Designing an antibody Fv against a KH domain-containing protein

The target, a KH domain-containing protein from Bacteria candidate phyla: MNKLLDLAKFLISNIVTNKDGLEITIATPQENVAIVNVKADSADIPIIIGKKGIVIRALRSILRIRAPLDNKFIDISIDDGLQHN

The starting Fv, numbered sequentially along each chain: VH: EVQLQESGPGLVQPSQSLSITCTVSGFSLTFATVHWVRQSPGKGLEWLGVIELNEAAYYNAAFISRLSISKDNSKSQVFFKMNSLQTNDTAIYFCVRRDEIDRRTDYWGQGTLVTVSA VL: DVLMTQTPLSLPVSLGDQASISCRSSQTLLDSLGYLFLEWYLQKPGQSPKLLIYKASNRASGVPDRFSGSGSGTDFTLKISRVEAADLGVYYCFQGKSDVDTFGGGTKLEIK

Predicted structure:
């Protein structure tokens, strides 16, 4: 869990323009699931997602290398600051 | 809830310009792309263009010379402008939200009918 | 531009029949990360189109399991195992891989 968070912080903080606006947390909605939640400055959201989602899918692929090591299904989510309920 | 609503002129004369505003709610334009699609009796669904997260726009080659798409994230509005309309541009025009984070959902407006008639 | 060719243009069926719709793209829809940019839409009379299938084979939320998508690269198929009245309408395939996205020409699923 700490290694997943460290990896996510390393990858994302090195591609954003405002590290101080970056907030990364891990949610565990089920015992075998970890969701990397990312909140960032609005100017950095297009960078993290990328055209046609290419950047966020690449991030997801790298983070999922931890899946067998942590024995979890791993995903990444972007917090847009709006209620989605 | 996610909603998109197109507001357009209804009737346009040949050679005039068409302007449609798509007003969105329930999501931020920072997190989703908005596409424009039309439907005419002879052609089915026709993709016209997109405004991307970073405000770059891409257009169907058949329309690139006369189509402009822009947005204002703070107003939750996407703007569609097409010049030099002809009668074969008569169609229902839709704005469509695409979620680039998880491309498993999209949302369509109701569409607005634009009739091009002398 | 990526051309999307759908067949048939019209598919008459009886309720309860299996239906099969084909879509072919002029270029591969698989990207370098393994994502298939092929989607299927259904437009019922008087309604906006609705997403049925994404990533060539994944059902969108609320889509019954009698809908299945398959294919890879450039050849794709949508199957409906038992057609119901609610399934009637026009089906479109769609590619979103290129900067310029493209719909297929549509397939009208209708009663014999």
């Amino acid at each position: 869990m700490n290694k997943l968070l460290d990896l996510a912080k390393f990858l994302i903080s090195n591609i954003v323009t405002n590290k101080d606006g970056l907030e990364i947390t891990i949610a565990t909605p089920q015992e075998n699931v970890a969701i990397v939640n990312v909140k960032a400055d609005s100017a950095d959201i297009p960078i993290i997602i990328g055209k046609k989602g290419i950047v966020i899918r690449a991030l997801r692929s790298i983070l999922r290398i931890r899946a067998p090591l942590d024995n979890k299904f791993i995903d990444i989510s972007i917090d847009d600051g709006l209620q989605h309920n | 809830e996610v909603q998109l609503q197109e507001s357009g002129p209804g009737l346009v004369q040949p050679s005039q310009s068409l302007s449609i505003t798509c007003t969105v709610s329930g999501f931020s334009l920072t997190f989703a792309t908005v596409h424009w699609v039309r439907q005419s009796p002879g052609k089915g669904l026709e993709w016209l263009g997109v405004i991307e997260l970073n405000e770059a726009a891409y257009y169907n080659a058949a329309f690139i010379s006369r189509l402009s798409i822009s947005k204002d994230n703070s107003k939750s509005q996407v703007f569609f402008k097409m010049n030099s309309l002809q009668t074969n541009d008569t169609a229902i025009y839709f704005c469509v939200r695409r979620d680039e984070i998880d491309r498993r959902t999209d949302y369509w407006g109701q569409g607005t009918l634009v009739t091009v008639s002398a | 531009d990526v051309l999307m060719t759908q067949t048939p243009l019209s598919l008459p069926v009886s309720l309860g029949d299996q239906a099969s719709i084909s879509c072919r793209s002029s270029q591969t829809l698989l990207d370098s990360l393994g994502y298939l940019f092929l989607e299927w839409y259904l437009q019922k009379p008087g309604q906006s189109p609705k997403l049925l299938i994404y990533k060539a084979s994944n059902r969108a939320s609320g889509v019954p399991d009698r809908f299945s998508g398959s294919g890879s690269g450039t050849d794709f198929t949508l199957k409906i195992s038992r057609v119901e009245a609610a399934d009637l309408g026009v089906y479109y395939c769609f590619q979103g891989k290129s900067d310029v996205d493209t719909f297929g020409g549509g397939t009208k699923l209708e009663i014999k």

All structures and outcomes here are computed, with each effect judged by how a prediction model scores the interface and nothing measured in a lab.

What happens with H:E100->T + L:G96->Y? The prefixes H: and L: mark the binder's heavy and light chains, and unprefixed residues are the target's. H:E100, in CDR-H3, grazes I49, K52 and G53, while L:G96, in CDR-L3, makes a backbone hydrogen bond to K52.

The result is a large predicted loss, and the starting design remains the running best. The model cannot place the binder with confidence, so there are no new contacts to read. Removing an acid and adding a bulky ring near the same lysine could both contribute.

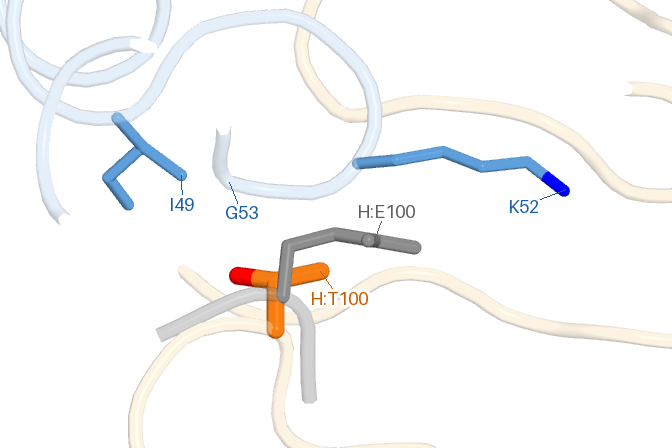
H:E100->T is shown beside I49, K52 and G53, with the old side chain gray, the new one orange and target residues blue. In every panel, a dashed line is a polar contact in that particular model; the text goes by what most predictions agree on, which may be fewer bonds.

How does L:G96->Y fare alone, at the glycine whose backbone bonds to K52?

It ranks worse and is dropped. The tyrosine only brushes K52, and although L:D99 picks up a backbone bond to that lysine, H:T30 loses I45 and H:Y58 loses its hydrogen bond to K51. The ring probably does not fit without shifting the binder. The milder loss suggests that H:E100->T added harm in the first trial.

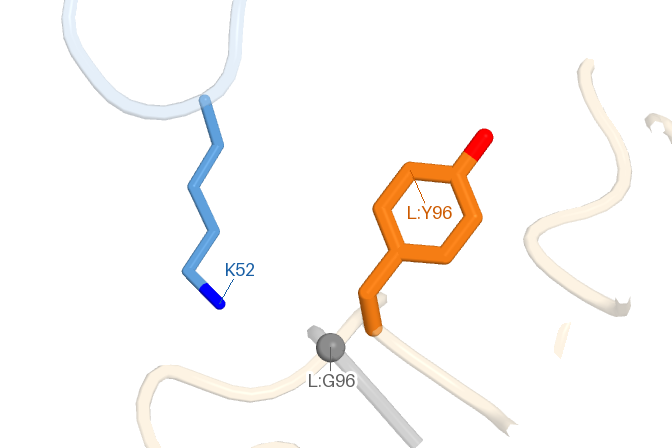
L:G96->Y is shown with target K52.

What does H:D102->R + H:R103->Q do in CDR-H3? H:D102 has no stable target contact, and H:R103 sits near the likewise positive K52.

This pair is superior by the score and becomes the running best. H:R102 packs against H84, and both H:Q103 and L:F37 now meet R57, though the H:Y58 hydrogen bond and the contact of H:I101 with I56 disappear. Relief of charge repulsion is a plausible reason, but the credit cannot be divided between the substitutions.

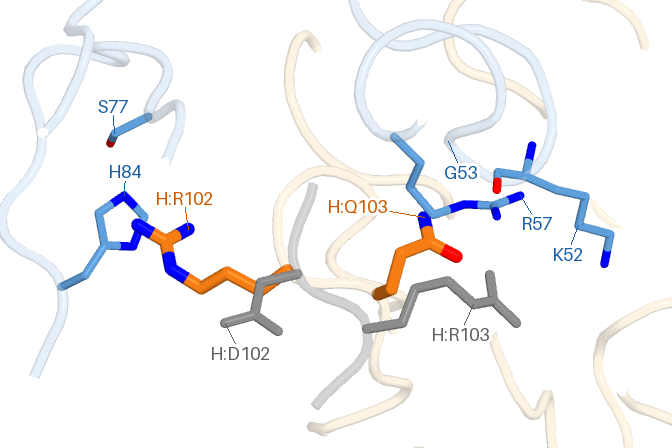
H:R103->Q + H:D102->R is shown with K52, G53, R57, S77 and H84.

What about L:G96->T, another replacement for the glycine that bonds to K52 through its backbone?

The modelled interface improves, and the threonine joins the running best. The backbone bond survives, H:E100 now packs against K52, and H:I101 regains I56. The site seems to have room for a small side chain, which may steady the loop, but not for a tyrosine ring.

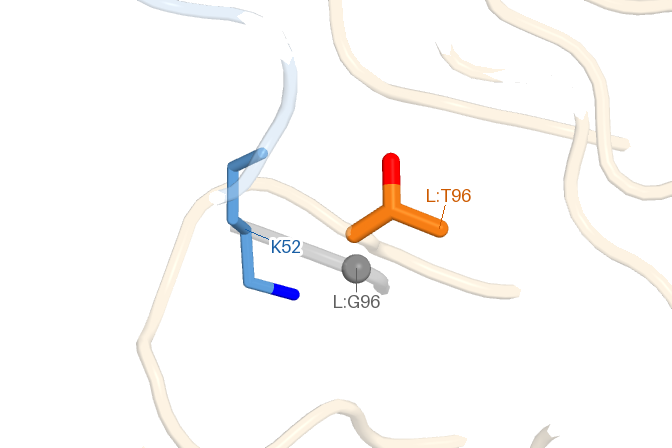
L:G96->T is shown with target K52.

How does H:L53->D + L:D99->G compare? H:L53, in CDR-H2, lies against P46 and I49, and L:D99, in CDR-L3, forms a salt bridge with K51.

It ranks far worse, leaving the running best unchanged. The aspartate keeps P46 but not I49, the glycine makes no lasting contact, and H:T30 and H:F31 lose some of their packing. Placing a charge on a nonpolar patch and deleting an ion pair are both likely costs.

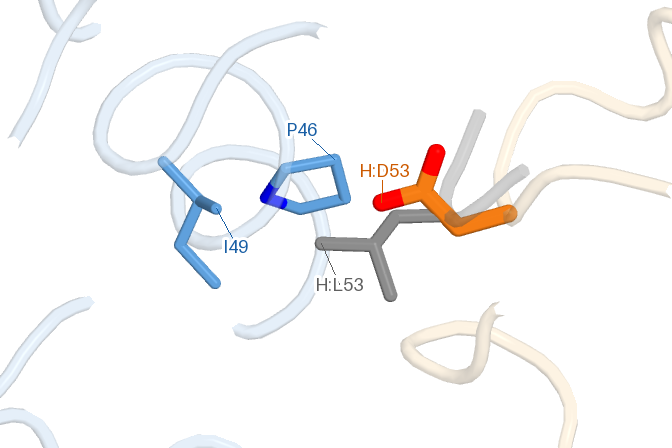
H:L53->D is shown with P46 and I49.

What follows from H:Y58->Q + L:S98->T? The CDR-H2 tyrosine rests against K51, and the CDR-L3 serine has a backbone hydrogen bond to K52.

A predicted loss follows, so neither is kept. The threonine preserves the backbone bond, but the glutamine hardly reaches K51, and CDR-H3 gives up contacts with I56 and R57. The aromatic ring may be the better surface for the lysine's carbon chain, though the threonine could share the blame.

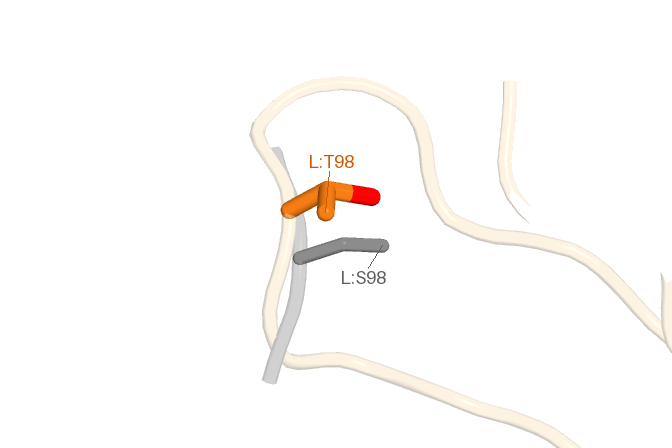
L:S98->T is shown with no target residue near enough to be drawn.

Where does L:Y35->S + L:D99->P rank? L:Y35, in CDR-L1, packs against R57, and L:D99 pairs with K51.

The design is greatly inferior by the score and is set aside. The serine only skims R57, and the proline only skims K51 and K52. Two basic residues each lose a partner, which probably explains the drop, and proline may also distort the loop.

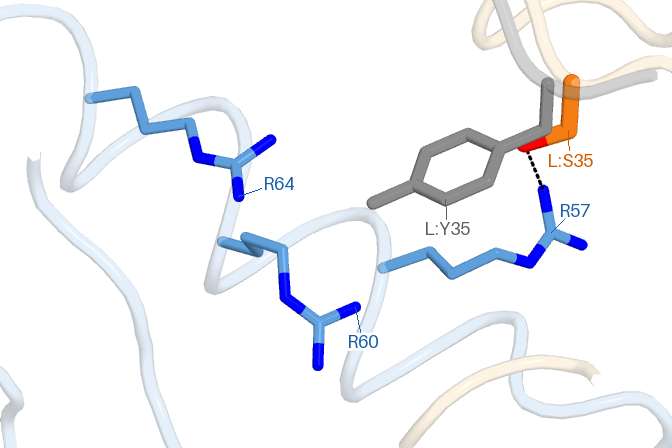
L:Y35->S is shown with R57, R60 and R64.

What is the effect of H:T30->L, at a CDR-H1 position that touches S42 and I45?

The modelled interface deteriorates, and threonine stays. Leucine touches the same two residues and nothing else shifts, so the contacts do not explain the result. A small polar side chain may simply suit this spot.

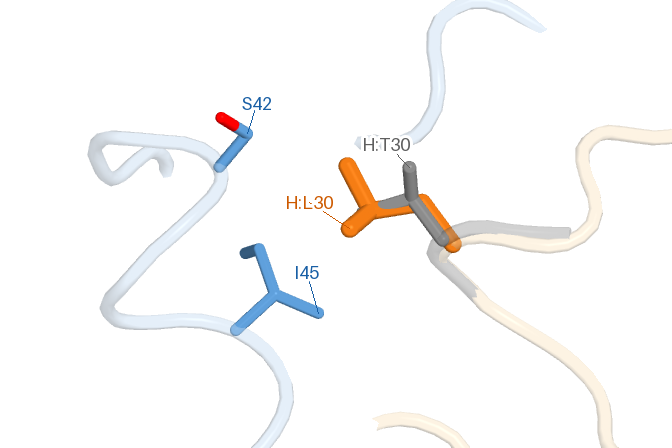
H:T30->L is shown with S42 and I45.

How does H:F31->V + L:D31->E turn out? H:F31, in CDR-H1, covers I45, I78 and D80, while L:D31, in CDR-L1, makes a salt bridge with R57.

The pair ranks worse and is not carried forward. Glutamate retains the salt bridge, but valine misses I78, H:T30 comes away from S42 and I45, and H:R102 trades H84 for a hydrogen bond to S77. Valine is probably too short to span helix and strand, although its effect is not isolated.

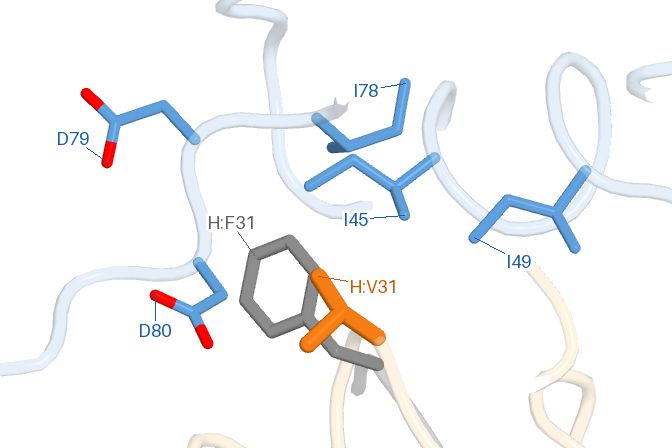
H:F31->V is shown with I45, I49, I78, D79 and D80.

What about H:Q103->R + L:D31->E? Both current residues engage R57, the glutamine by packing and the aspartate by a salt bridge.

This is a predicted loss, and the running best stands. The arginine packs against K52 and hydrogen bonds to its backbone, but brings positive charge close to both K52 and R57. The glutamate now has only a faint contact with R57. Repulsion and the missing salt bridge likely outweigh the new bond.

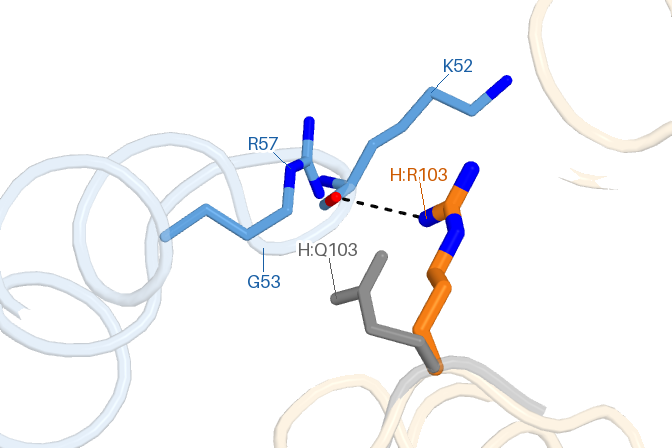
H:Q103->R is shown with K52, G53 and R57.

How does the design respond to H:Y58->I + H:R102->M, where the tyrosine lies against K51 and the arginine against H84?

It is inferior by the score, and both are discarded. Isoleucine scarcely meets K51 and methionine finds no consistent partner, while H:T30 moves from S42 and I45 to a hydrogen bond with D80. Neither replacement appears to reproduce the flat surface or reach of the residue it displaces.

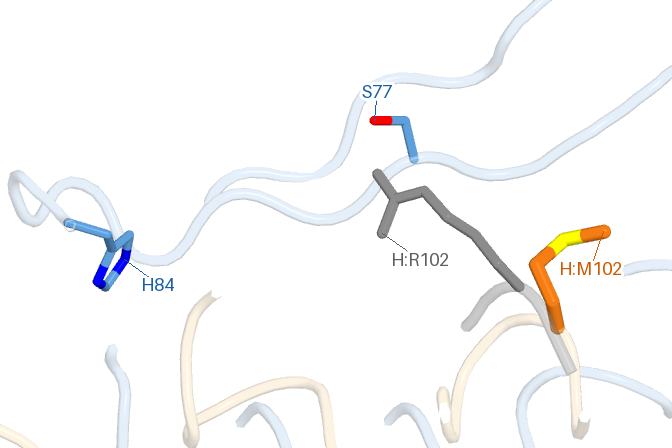
H:R102->M is shown with S77 and H84.

What does H:F31->T do by itself, replacing the ring that contacts I45, I78 and D80?

It ranks worse, so phenylalanine remains. Threonine touches I49 and I78, but I45 and D80 are lost. CDR-H3 also rearranges: H:I101 leaves I49, and H:R102 gains a salt bridge with D75 while nearing the positive R60. Together with the valine result, this suggests that the pocket needs a large nonpolar group.

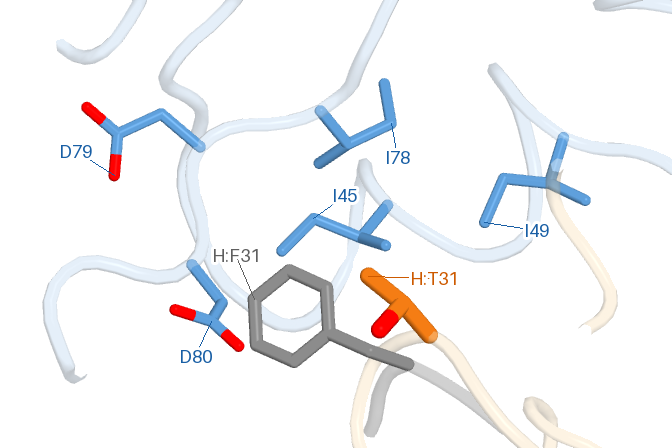
H:F31->T is shown with I45, I49, I78, D79 and D80.

What comes of H:L53->V, changing the leucine that sits on P46 and I49?

The score shows a predicted loss, and the substitution is dropped. Valine holds P46 but falls short of I49, with no other contacts changing. Since valine is also hydrophobic, reach seems to matter as well as chemistry.

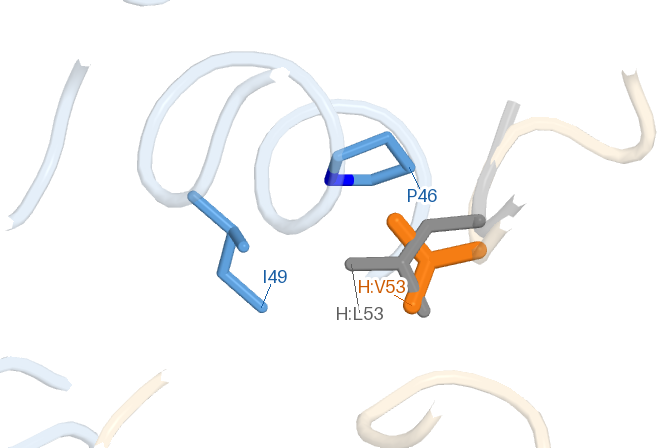
H:L53->V is shown with P46 and I49.

How does L:D31->L fare in place of the aspartate that pairs with R57?

The modelled interface deteriorates sharply, and aspartate stays. Leucine still packs against R57 and H:Q103 gains a hydrogen bond to it, but the salt bridge is gone and L:L33 slides from R57 to S61. With a similar size and no charge, leucine points to the ion pair as this position's main contribution.

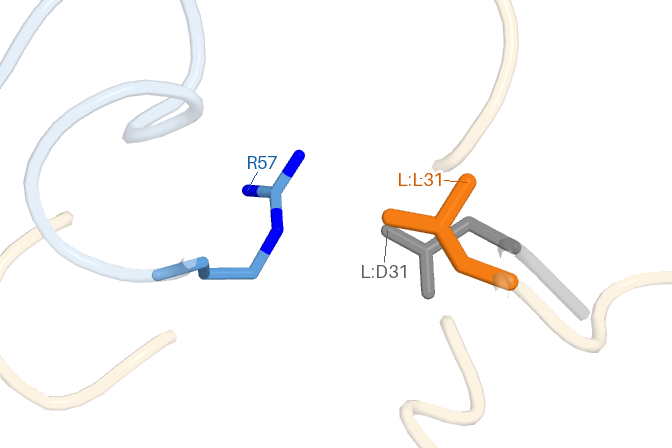
L:D31->L is shown with target R57.

And H:L53->I, an isomer of the leucine that contacts P46 and I49?

Isoleucine is inferior by the score and is not kept. It touches P46 but not I49, and although H:N54 gains P46 and H:F31 gains D79, H:T30 loses I45. Aspartate, valine and isoleucine all miss I49, which suggests that leucine's shape, branching farther from the backbone, lets it bridge both residues.

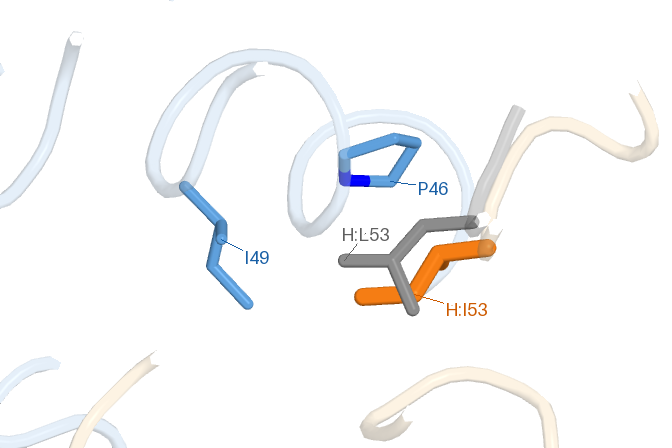
H:L53->I is shown with P46 and I49.

What results from H:S28->I + H:R102->V? H:S28, in CDR-H1, is in marginal contact with L82, and H:R102 packs against H84.

The combination ranks worse and leaves the running best in place. Isoleucine does pack against L82, but valine loses H84 and merely grazes R60. H:T30 also leaves S42, and H:E100 leaves K52. The added hydrophobic contact apparently cannot offset these losses, though its own value is unknown.

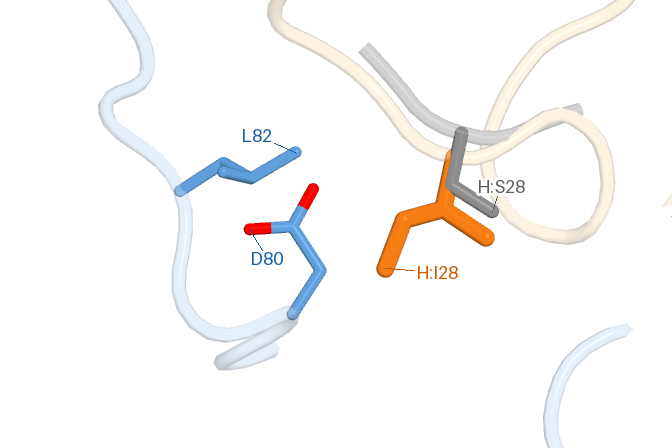
H:S28->I is shown with D80 and L82.

How does H:T30->Y + L:D99->Y compare, given that the threonine touches S42 and I45 and the aspartate forms a salt bridge with K51?

It brings a large predicted loss and is set aside. H:Y30 lies on S42, A43 and P46 but not I45, and L:Y99 packs against K51 without a complementary charge. Every trial replacing L:D99 ranks far worse, which implicates the salt bridge, although each also carries another substitution.

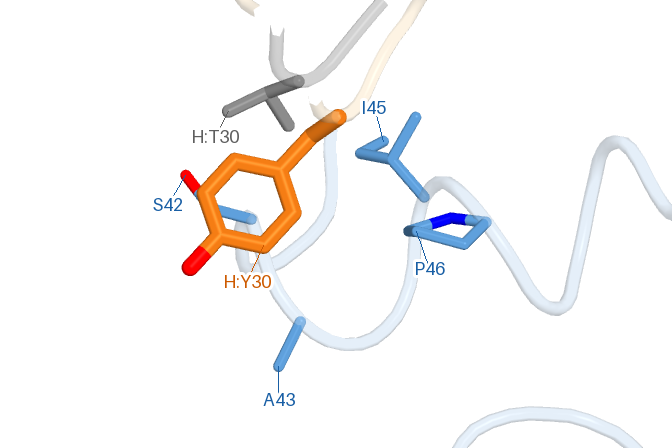
H:T30->Y is shown with S42, A43, I45 and P46.

The best design overall carries H:D102->R + H:R103->Q + L:G96->T. It ranks far better than the start and has a confidently predicted interface.

Its sequence is: VH: EVQLQESGPGLVQPSQSLSITCTVSGFSLTFATVHWVRQSPGKGLEWLGVIELNEAAYYNAAFISRLSISKDNSKSQVFFKMNSLQTNDTAIYFCVRRDEIRQRTDYWGQGTLVTVSA VL: DVLMTQTPLSLPVSLGDQASISCRSSQTLLDSLGYLFLEWYLQKPGQSPKLLIYKASNRASGVPDRFSGSGSGTDFTLKISRVEAADLGVYYCFQTKSDVDTFGGGTKLEIK

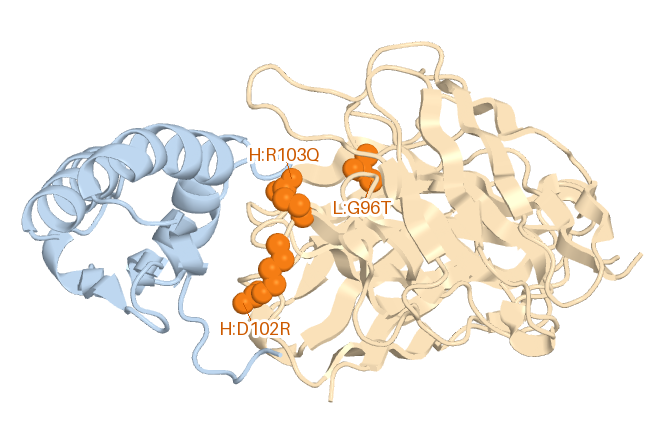
The whole final complex is shown with the target pale blue, the binder pale orange and the side chains that differ from the start as orange spheres.

For the target's basic residues, the predictions favor acidic partners: L:D31 for R57, L:D99 for K51 and L:D101 for K52. The evidence is most direct for L:D31. Around these ion pairs they favor aromatic rings, with L:Y35 and L:F37 on R57 and H:Y58 on K51, plus backbone hydrogen bonds to K52 from L:S98 and the small L:T96. In CDR-H3, the preferred combination is a neutral H:Q103 beside R57 and a long H:R102 reaching H84, with H:E100 against K52.

On the nonpolar patch, the predictions favor a close fit: the large H:F31 across I45 and I78, H:L53 spanning P46 and I49, H:I101 against I49, I56 and I78, and the compact H:T30 by S42 and I45. They argue against removing the salt bridges, adding positive charge near K52 and R57, shrinking H:F31, reshaping H:L53, or putting bulky side chains at H:T30 or L:T96.